Q: An arginine on one helix of the target meets both a tyrosine and an aspartate from the antibody. What surrounds it on this bacterial RNA-binding protein, KhpA?

The target sequence: MKELVEYIAKHIVTKPEEIRIVENQIGDKEVLLELYVADEDLGRIIGKKGKIAKNIRNILRAISLRKGIEYNLKIMETN

The starting antibody Fv: VH: QVQLVESGGGLVQPGGSLRLSCAASGFTFSKRTMSWVRQAPGKGLEWVSAIIPSTDVTYYADSVKGRFTISRDNSKNTLYLQMNSLRAEDTAVYYCARDLFLSYNPGDEAVWGQGTLVTVSS VL: QSALTQPASVSGSPGQSITISCTGTSSDVGSLVDVSWYQQHPGKAPKLMIYGISKRPSGVSNRFSGSKSGNTASLTISGLQAGDEADYYCSSTIYHLDKHVFGTGTKVEIK

This is the structural model for those sequences.
């Protein structure tokens, strides 16, 4: 899942080299992905009315339902 | 020193309007997510609204959606809550808070003001 | 109705340990993957004690610890002191709903 989120984010941001993802195993079937972006790219990842961030989370939710593993995305703006 | 100071609370009749302010200092206001949280007398905390940096995307609890508007003025380092069509159940202490919603900085603490009381009564 | 349920009160003796639970009450909440705990003394603003389920902010005593098992997060206070007598709230962001929720609150009493 980390690689999928990274791939999507790299095509949205202006500083793809500053993208960093930390994968945290919260429970046996529960994962928190922490996505770091440059400050100027936060708005691009969230999108107008939050639509881009919501769409990324919807993709993760669909995968979660199929695999039985809950993936959550937390967007981090600070290096 | 990080500081949040709420103002604008007071007594208002049902159906009235009130605008709350939160003056921020000690951090880069324009780069932080800001929230309003309220607490009715003798009750628990209730998240009300948040505003995201950069895009100024706003989010609301269902109980206030359509009646309350969160906004900010980065030139004045001030967060606002415009409250319209007020009801008795809106009576609460209103807090502003930094970084409560969608925490974007894992090393920062959530920071709260001391609150301002809004009373909605005939 | 709150999506996060806590016991109304928990009591302990000075020097003992107590644990406060916080349980997701509906499928709409999802898993508790990002939980914070707040301490609130009467007439005061809440203070962050735990974030990210188990992380302590700088300046918070290591007597406070957080954990999670299943859909229940827990705050443990060891070495109870009079100053720990307060209300405690868990909170979580529900990412798929774009909402933040607080627990029902727990009053900690020292006997």
């Amino acid at each position: 899942m980390k690689e999928l989120v990274e791939y999507i984010a790299k095509h949205i941001v202006t500083k793809p080299e500053e993208i960093r993802i930390v994968e945290n195993q919260i429970g046996d079937k529960e994962v928190l992905l922490e996505l770091y972006v440059a400050d100027e790219d936060l708005g691009r990842i969230i999108g107008k009315k939050g639509k881009i961030a919501k769409n990324i989370r919807n993709i993760l939710r669909a995968i979660s339902l199929r695999k039985g593993i809950e993936y959550n995305l937390k967007i981090m703006e600070t290096n | 020193q990080v500081q949040l100071v709420e103002s604008g609370g007071g007594l208002v009749q049902p159906g009235g309007s009130l605008r709350l302010s939160c003056a921020a200092s000690g951090f880069t206001f324009s780069k932080r997510t800001m929230s309003w949280v309220r607490q009715a007398p003798g009750k628990g905390l209730e998240w009300v609204s948040a505003i995201i940096p950069s895009t100024d995307v706003t989010y609301y609890a269902d109980s206030v959606k359509g009646r309350f508007t969160i906004s900010r003025d980065n030139s004045k380092n001030t967060l606002y809550l415009q409250m319209n069509s007020l009801r008795a159940e809106d009576t609460a202490v209103y807090y502003c808070a930094r970084d409560l919603f969608l925490s974007y900085n894992p090393g920062d603490e959530a920071v709260w003001g001391q609150g301002t009381l809004v009373t909605v009564s005939s | 109705q709150s999506a996060l349920t806590q016991p109304a009160s928990v009591s302990g003796s000075p020097g003992q340990s107590i644990t406060i639970s916080c349980t997701g009450t509906s499928s709409d909440v999802g898993s508790l993957v990002d939980v914070s705990w707040y301490q609130q003394h009467p007439g005061k603003a809440p203070k962050l004690m735990i974030y990210g389920i188990s992380k302590r902010p700088s300046g918070v005593s290591n007597r406070f610890s957080g954990s999670k098992s299943g859909n229940t997060a827990s705050l443990t206070i060891s070495g109870l002191q009079a100053g720990d007598e307060a209300d405690y709230y868990c909170s979580s962001t529900i990412y798929h709903l774009d909402k933040h929720v607080f627990g029902t609150g727990t009053k900690v009493e020292i006997k």

A: That is Arg57, in a site of helices and strands that mixes charges such as Glu30 and Lys74 with nonpolar residues such as Ile46. Every structure and outcome here is computed, and none is confirmed by experiment. HC and LC mark the antibody's heavy and light chains, each numbered sequentially, and unmarked residues belong to KhpA.

Q: The first trial changes HC tyrosine 104 to glutamate and LC glycine 30 to histidine. The tyrosine grazes Met76 and Glu77, and the glycine grazes Glu70. What happens?

A: The variant ranks lower than the start, with no reliable placement on the target. An acid near Glu77 may be repelled, but either edit could be responsible.

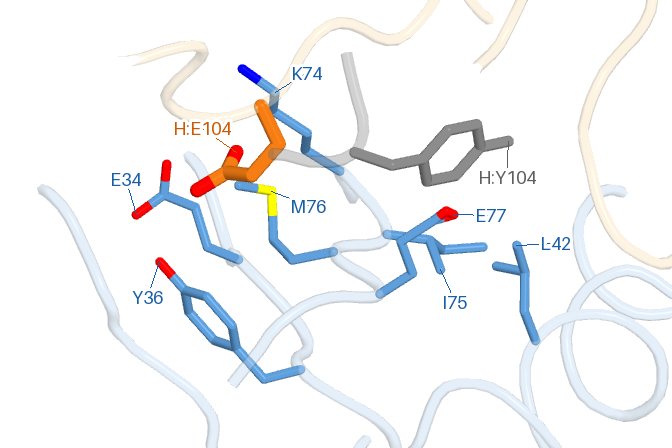
HC tyrosine 104 to glutamate near Met76 and Glu77, with the old side chain gray, the new one orange and target residues blue. Each close-up shows one of several predicted models, with close polar atoms joined by dashes; the text follows the consensus of the predictions, so the two can differ.

Q: What about LC tyrosine 95 to phenylalanine, where the ring rests against Arg57 and Lys74?

A: This is predicted to be harmful, and the docking becomes uncertain. Only the hydroxyl is removed, so that polar tip seems to matter between these charged neighbors.

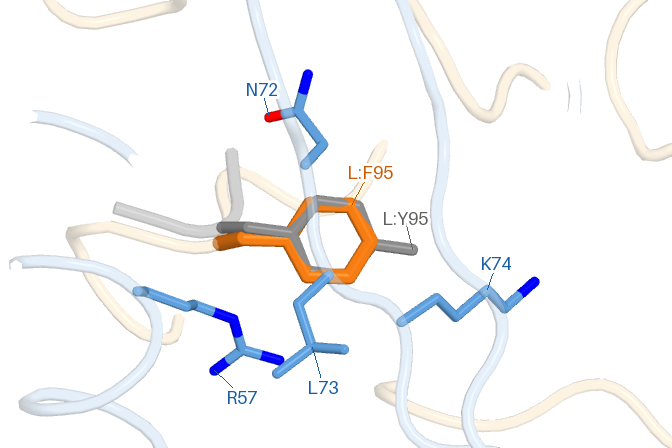
LC tyrosine 95 to phenylalanine, with Arg57, Asn72, Leu73 and Lys74.

Q: Next come HC asparagine 105 to glutamine and LC serine 31 to leucine. The asparagine brushes Met76, while the serine hydrogen-bonds to Glu30 and Glu70.

A: The pair comes out behind in the prediction, without a dependable pose. Leucine's side chain cannot hydrogen-bond to those acids, a plausible cause, though the edits are not separated.

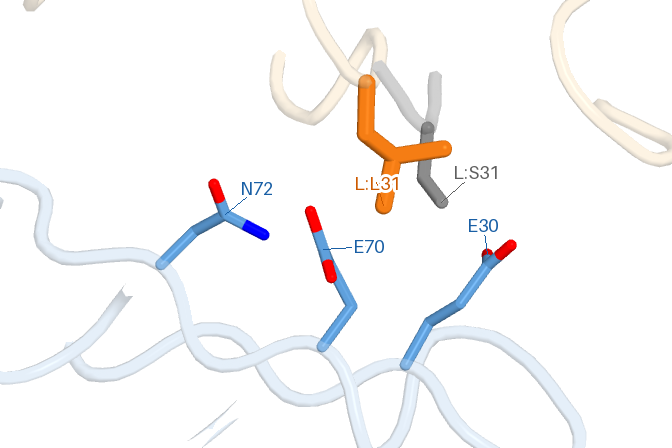
LC serine 31 to leucine, with Glu30, Glu70 and Asn72.

Q: And HC tyrosine 104 to phenylalanine with LC tyrosine 95 to arginine? The former skims Met76 and Glu77, and the latter lies against Arg57 and Lys74.

A: That is a poorer predicted binder, with no settled position. Arginine would bring a positive charge between two others, which may explain it.

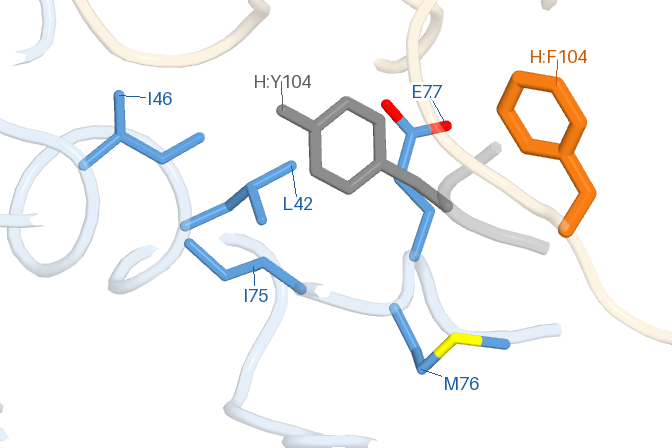
HC tyrosine 104 to phenylalanine, with Leu42, Ile46, Met76 and Glu77.

Q: HC serine 54 lightly touches Asp39, Leu42 and Gly43. How does serine 54 to valine fare?

A: It ranks lower, and the complex is no longer modelled with confidence. Even a lightly touching position may need to stay small or polar, and branched valine is neither as compact nor able to offer a hydroxyl.

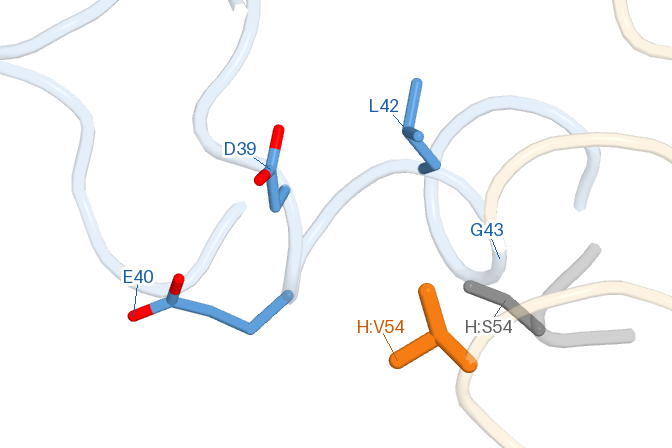
HC serine 54 to valine, with Asp39, Leu42 and Gly43.

Q: What of HC isoleucine 52 to glutamine with HC tyrosine 104 to aspartate? The isoleucine sits against Ile46, and the tyrosine is at the edge of Met76 and Glu77.

A: Together they are predicted to be harmful, leaving the pose in doubt. Glutamine makes a nonpolar contact polar, and aspartate again puts an acid near Glu77. Either could be costly.

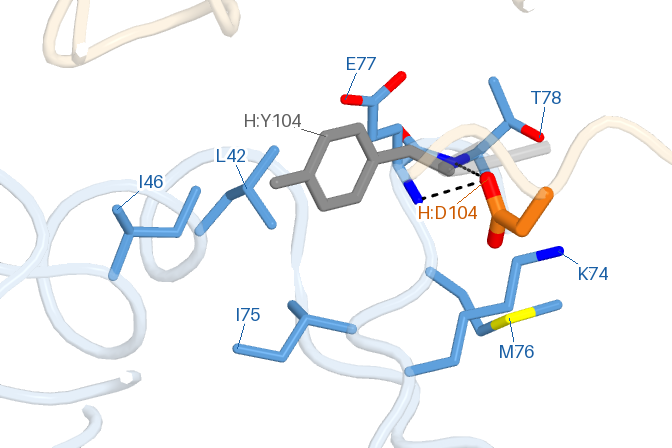
HC tyrosine 104 to aspartate, with Leu42, Ile46, Met76 and Glu77.

Q: Take HC leucine 102 to phenylalanine with LC tyrosine 95 to histidine. The leucine just reaches Arg57, and the tyrosine contacts Arg57 and Lys74.

A: This variant falls behind in the prediction and finds no convincing placement. Histidine's smaller ring may be an inadequate substitute for tyrosine, although added bulk at HC 102 could also interfere.

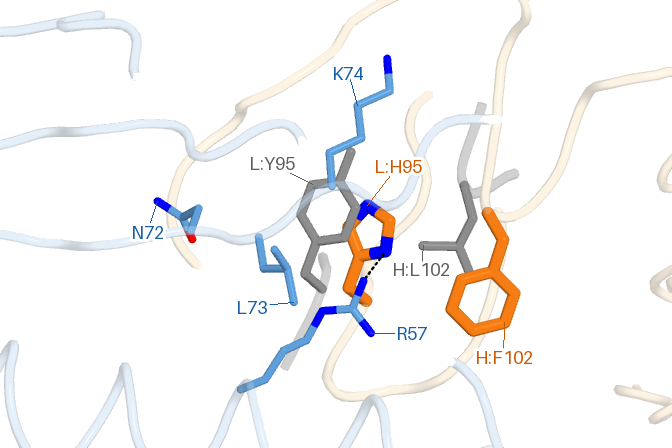
LC tyrosine 95 to histidine and HC leucine 102 to phenylalanine, with Arg57 and Lys74.

Q: What does HC tyrosine 104 to phenylalanine do alone, at that glancing contact with Met76 and Glu77?

A: It is predicted to be harmless, and the start remains the current lead. Phenylalanine still brushes Met76, so the hydroxyl appears dispensable here. That points to LC Arg95 as the trouble in the earlier pairing.

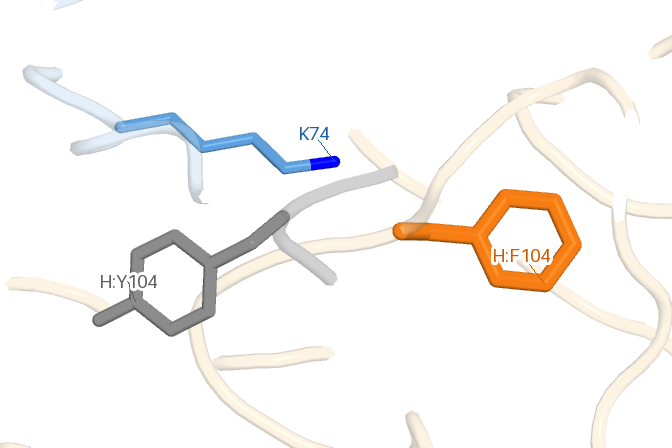
HC tyrosine 104 to phenylalanine, with Lys74.

Q: Now HC arginine 32 to lysine and HC leucine 102 to valine. The arginine has no consistent target contact, and the leucine grazes Arg57.

A: The ranking is about level, so neither is kept. HC Lys32 skims Glu77 and Asn79, and HC Val102 skims Ile75 and Glu77. These conservative swaps probably touch too little to matter.

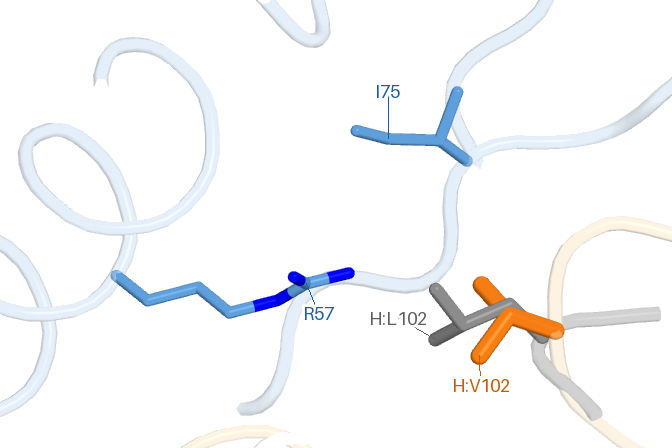
HC leucine 102 to valine, with Arg57 and Ile75.

Q: LC glycine 30 makes only faint contact with Glu70. What follows from glycine 30 to arginine?

A: It ranks higher and becomes the current lead. The arginine lies against Glu70, though close to the like charge of Arg61. LC Ser31 trades its hydrogen bonds to Glu70 for packing, HC Thr55 meets Ile46, and LC His96 gains a backbone hydrogen bond with Lys54. A long, positive side chain reaching an acid plausibly outweighs the repulsion.

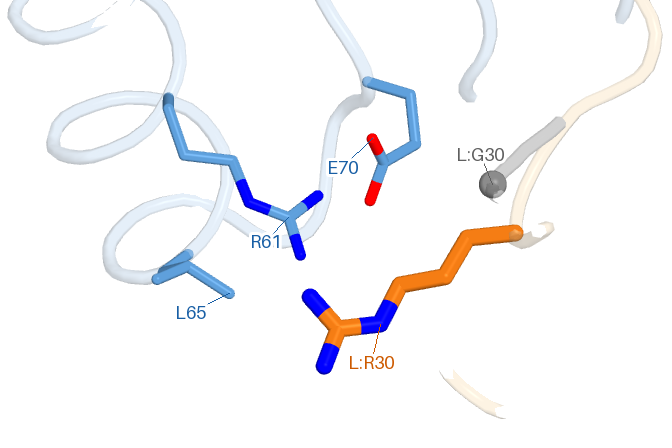
LC glycine 30 to arginine, with Arg61, Leu65 and Glu70.

Q: In the current lead, LC Tyr95 rests on Arg57 and Asn72. How does tyrosine 95 to phenylalanine do in this setting?

A: It is a poorer predicted binder. The ring keeps Arg57 but leaves Asn72. LC Arg30 shifts from Glu70 to Arg61, and HC Ile52 loses Ile46. The hydroxyl may help hold the whole antibody in register, though no specific hydrogen bond accounts for this.

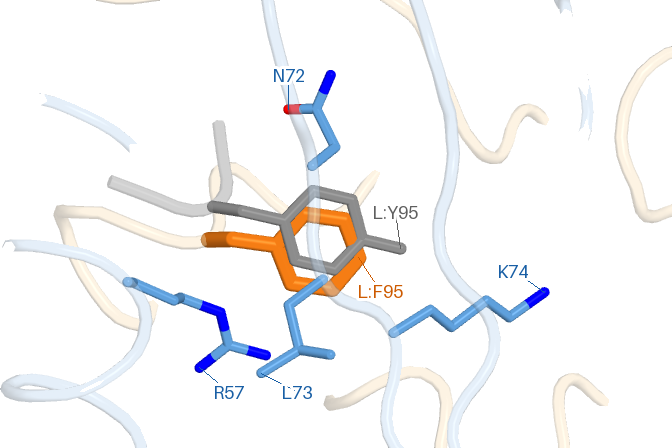
LC tyrosine 95 to phenylalanine, with Arg57, Asn72 and Lys74.

Q: Consider HC asparagine 105 to alanine with LC leucine 97 to serine. The asparagine brushes Met76 and Glu77, and the leucine brushes Lys54.

A: The prediction puts them behind the current lead. Alanine grazes Ile75 and Glu77, and serine has no stable contact. LC Arg30 gains a salt bridge with Glu70, but backbone hydrogen bonds from HC Tyr104 to Glu77 and LC His96 to Lys54 disappear, and HC Asp99 nears Glu77. The old side chains may support their loops more than their light contacts suggest.

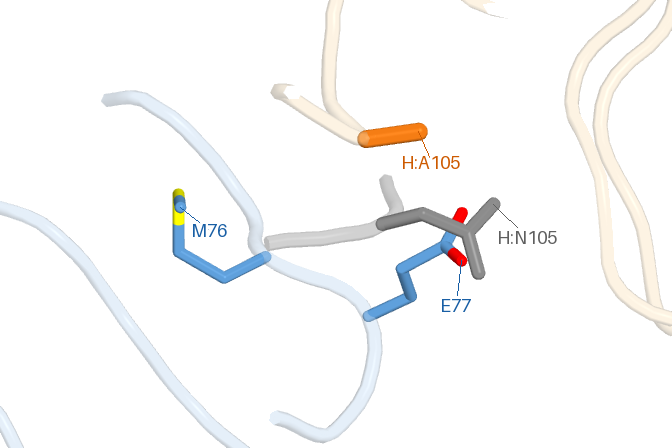
HC asparagine 105 to alanine, with Met76 and Glu77.

Q: What about HC tyrosine 104 to methionine and HC proline 106 to valine? The tyrosine now nestles against Leu42, Ile46 and Ile75, its backbone bonded to that of Glu77. The proline lies on Met76.

A: They are predicted to be harmless, and the current lead stays. Methionine keeps Leu42, Ile46 and the backbone bond, while valine only skims Tyr36 and Met76. LC Asp28 gains a salt bridge with Arg61. A large nonpolar side chain seems adequate at HC 104, though gains and losses may cancel.

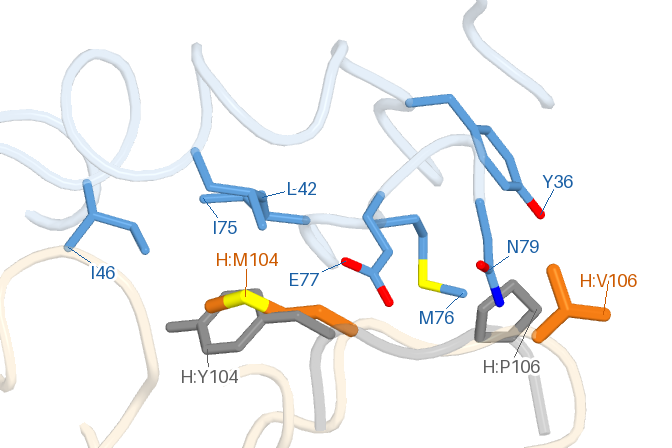
HC tyrosine 104 to methionine and HC proline 106 to valine, with Leu42, Ile46, Ile75 and Met76.

Q: And HC asparagine 105 to serine with HC proline 106 to lysine? The asparagine grazes Met76 and Glu77, and the proline leans on Met76.

A: This comes out far ahead in the prediction and is carried forward as the current lead. The lysine keeps the Met76 contact. HC Ser105 and HC Leu102 form backbone hydrogen bonds with Lys74, and HC Ser103 forms one with Arg57, while HC Tyr104 gives up Leu42 and its bond to Glu77. The third heavy-chain loop appears to reseat itself. Removing proline may permit that, but valine there brought no gain alongside HC Met104, and neither edit can take the credit alone.

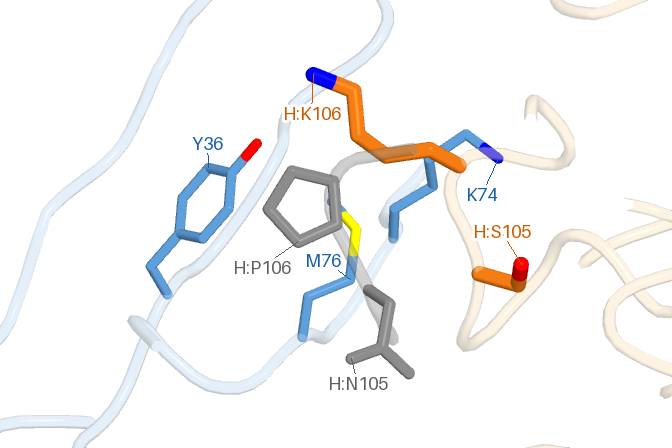
HC asparagine 105 to serine and HC proline 106 to lysine, with Tyr36, Lys74 and Met76.

Q: Then HC proline 53 to leucine and LC threonine 93 to aspartate. The proline lightly touches Leu42 and Ile46, and the threonine has no regular target contact.

A: The pair is predicted to be helpful, and both are kept. Neither new residue steadily touches KhpA, so direct contacts do not explain the gain. Nearby, HC Ser54 exchanges Leu42 for a hydrogen bond to Glu77, and HC Val57 reaches Ile46, which suggests a change in loop shape.

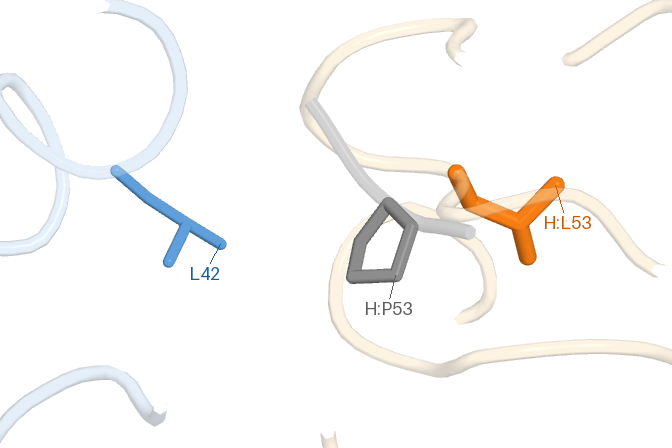
HC proline 53 to leucine, with Leu42.

Q: Which design is best overall?

A: The one from that trial, a far better predicted binder than the start, with a confidently modelled interface. It carries HC Leu53, HC Ser105, HC Lys106, LC Arg30 and LC Asp93.

Its sequence: VH: QVQLVESGGGLVQPGGSLRLSCAASGFTFSKRTMSWVRQAPGKGLEWVSAIILSTDVTYYADSVKGRFTISRDNSKNTLYLQMNSLRAEDTAVYYCARDLFLSYSKGDEAVWGQGTLVTVSS VL: QSALTQPASVSGSPGQSITISCTGTSSDVRSLVDVSWYQQHPGKAPKLMIYGISKRPSGVSNRFSGSKSGNTASLTISGLQAGDEADYYCSSDIYHLDKHVFGTGTKVEIK

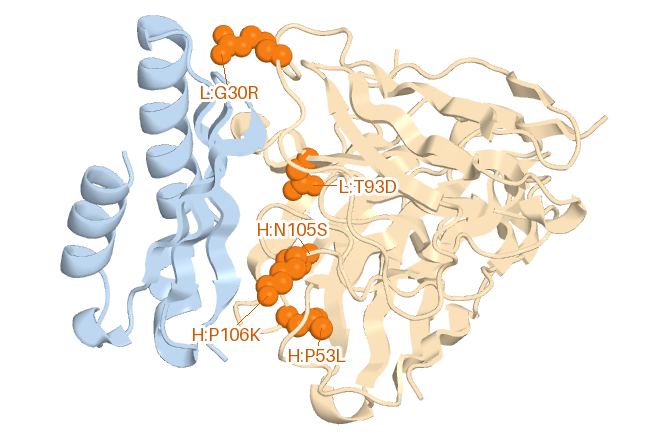
The whole final complex, with KhpA pale blue, the antibody pale orange and side chains that differ from the start as orange spheres.

Q: What does this target want from a binder?

A: The predictions favor nonpolar cover for Ile46, supplied by HC Ile52, HC Val57 and a large side chain at HC 104. They also favor a third heavy-chain loop that makes backbone hydrogen bonds with Arg57, Lys74 and Ile75, as it does with HC Ser105 and HC Lys106 together.

Around that core, the modelled charges are complementary. LC Asp98 pairs with Lys54 and Arg57, LC Asp34 with Lys74, and LC Asp28 with Arg61. HC Lys31 meets Asp39, LC Lys68 meets Glu30, and LC Arg30 meets Glu70.

The clearest predicted cautions are to keep tyrosine at LC 95, hydroxyl included, and to avoid valine in place of HC Ser54. With less certainty, since these edits come only in pairs, the predictions disfavor an acid at HC 104, a polar residue at HC 52 and a greasy replacement for LC Ser31.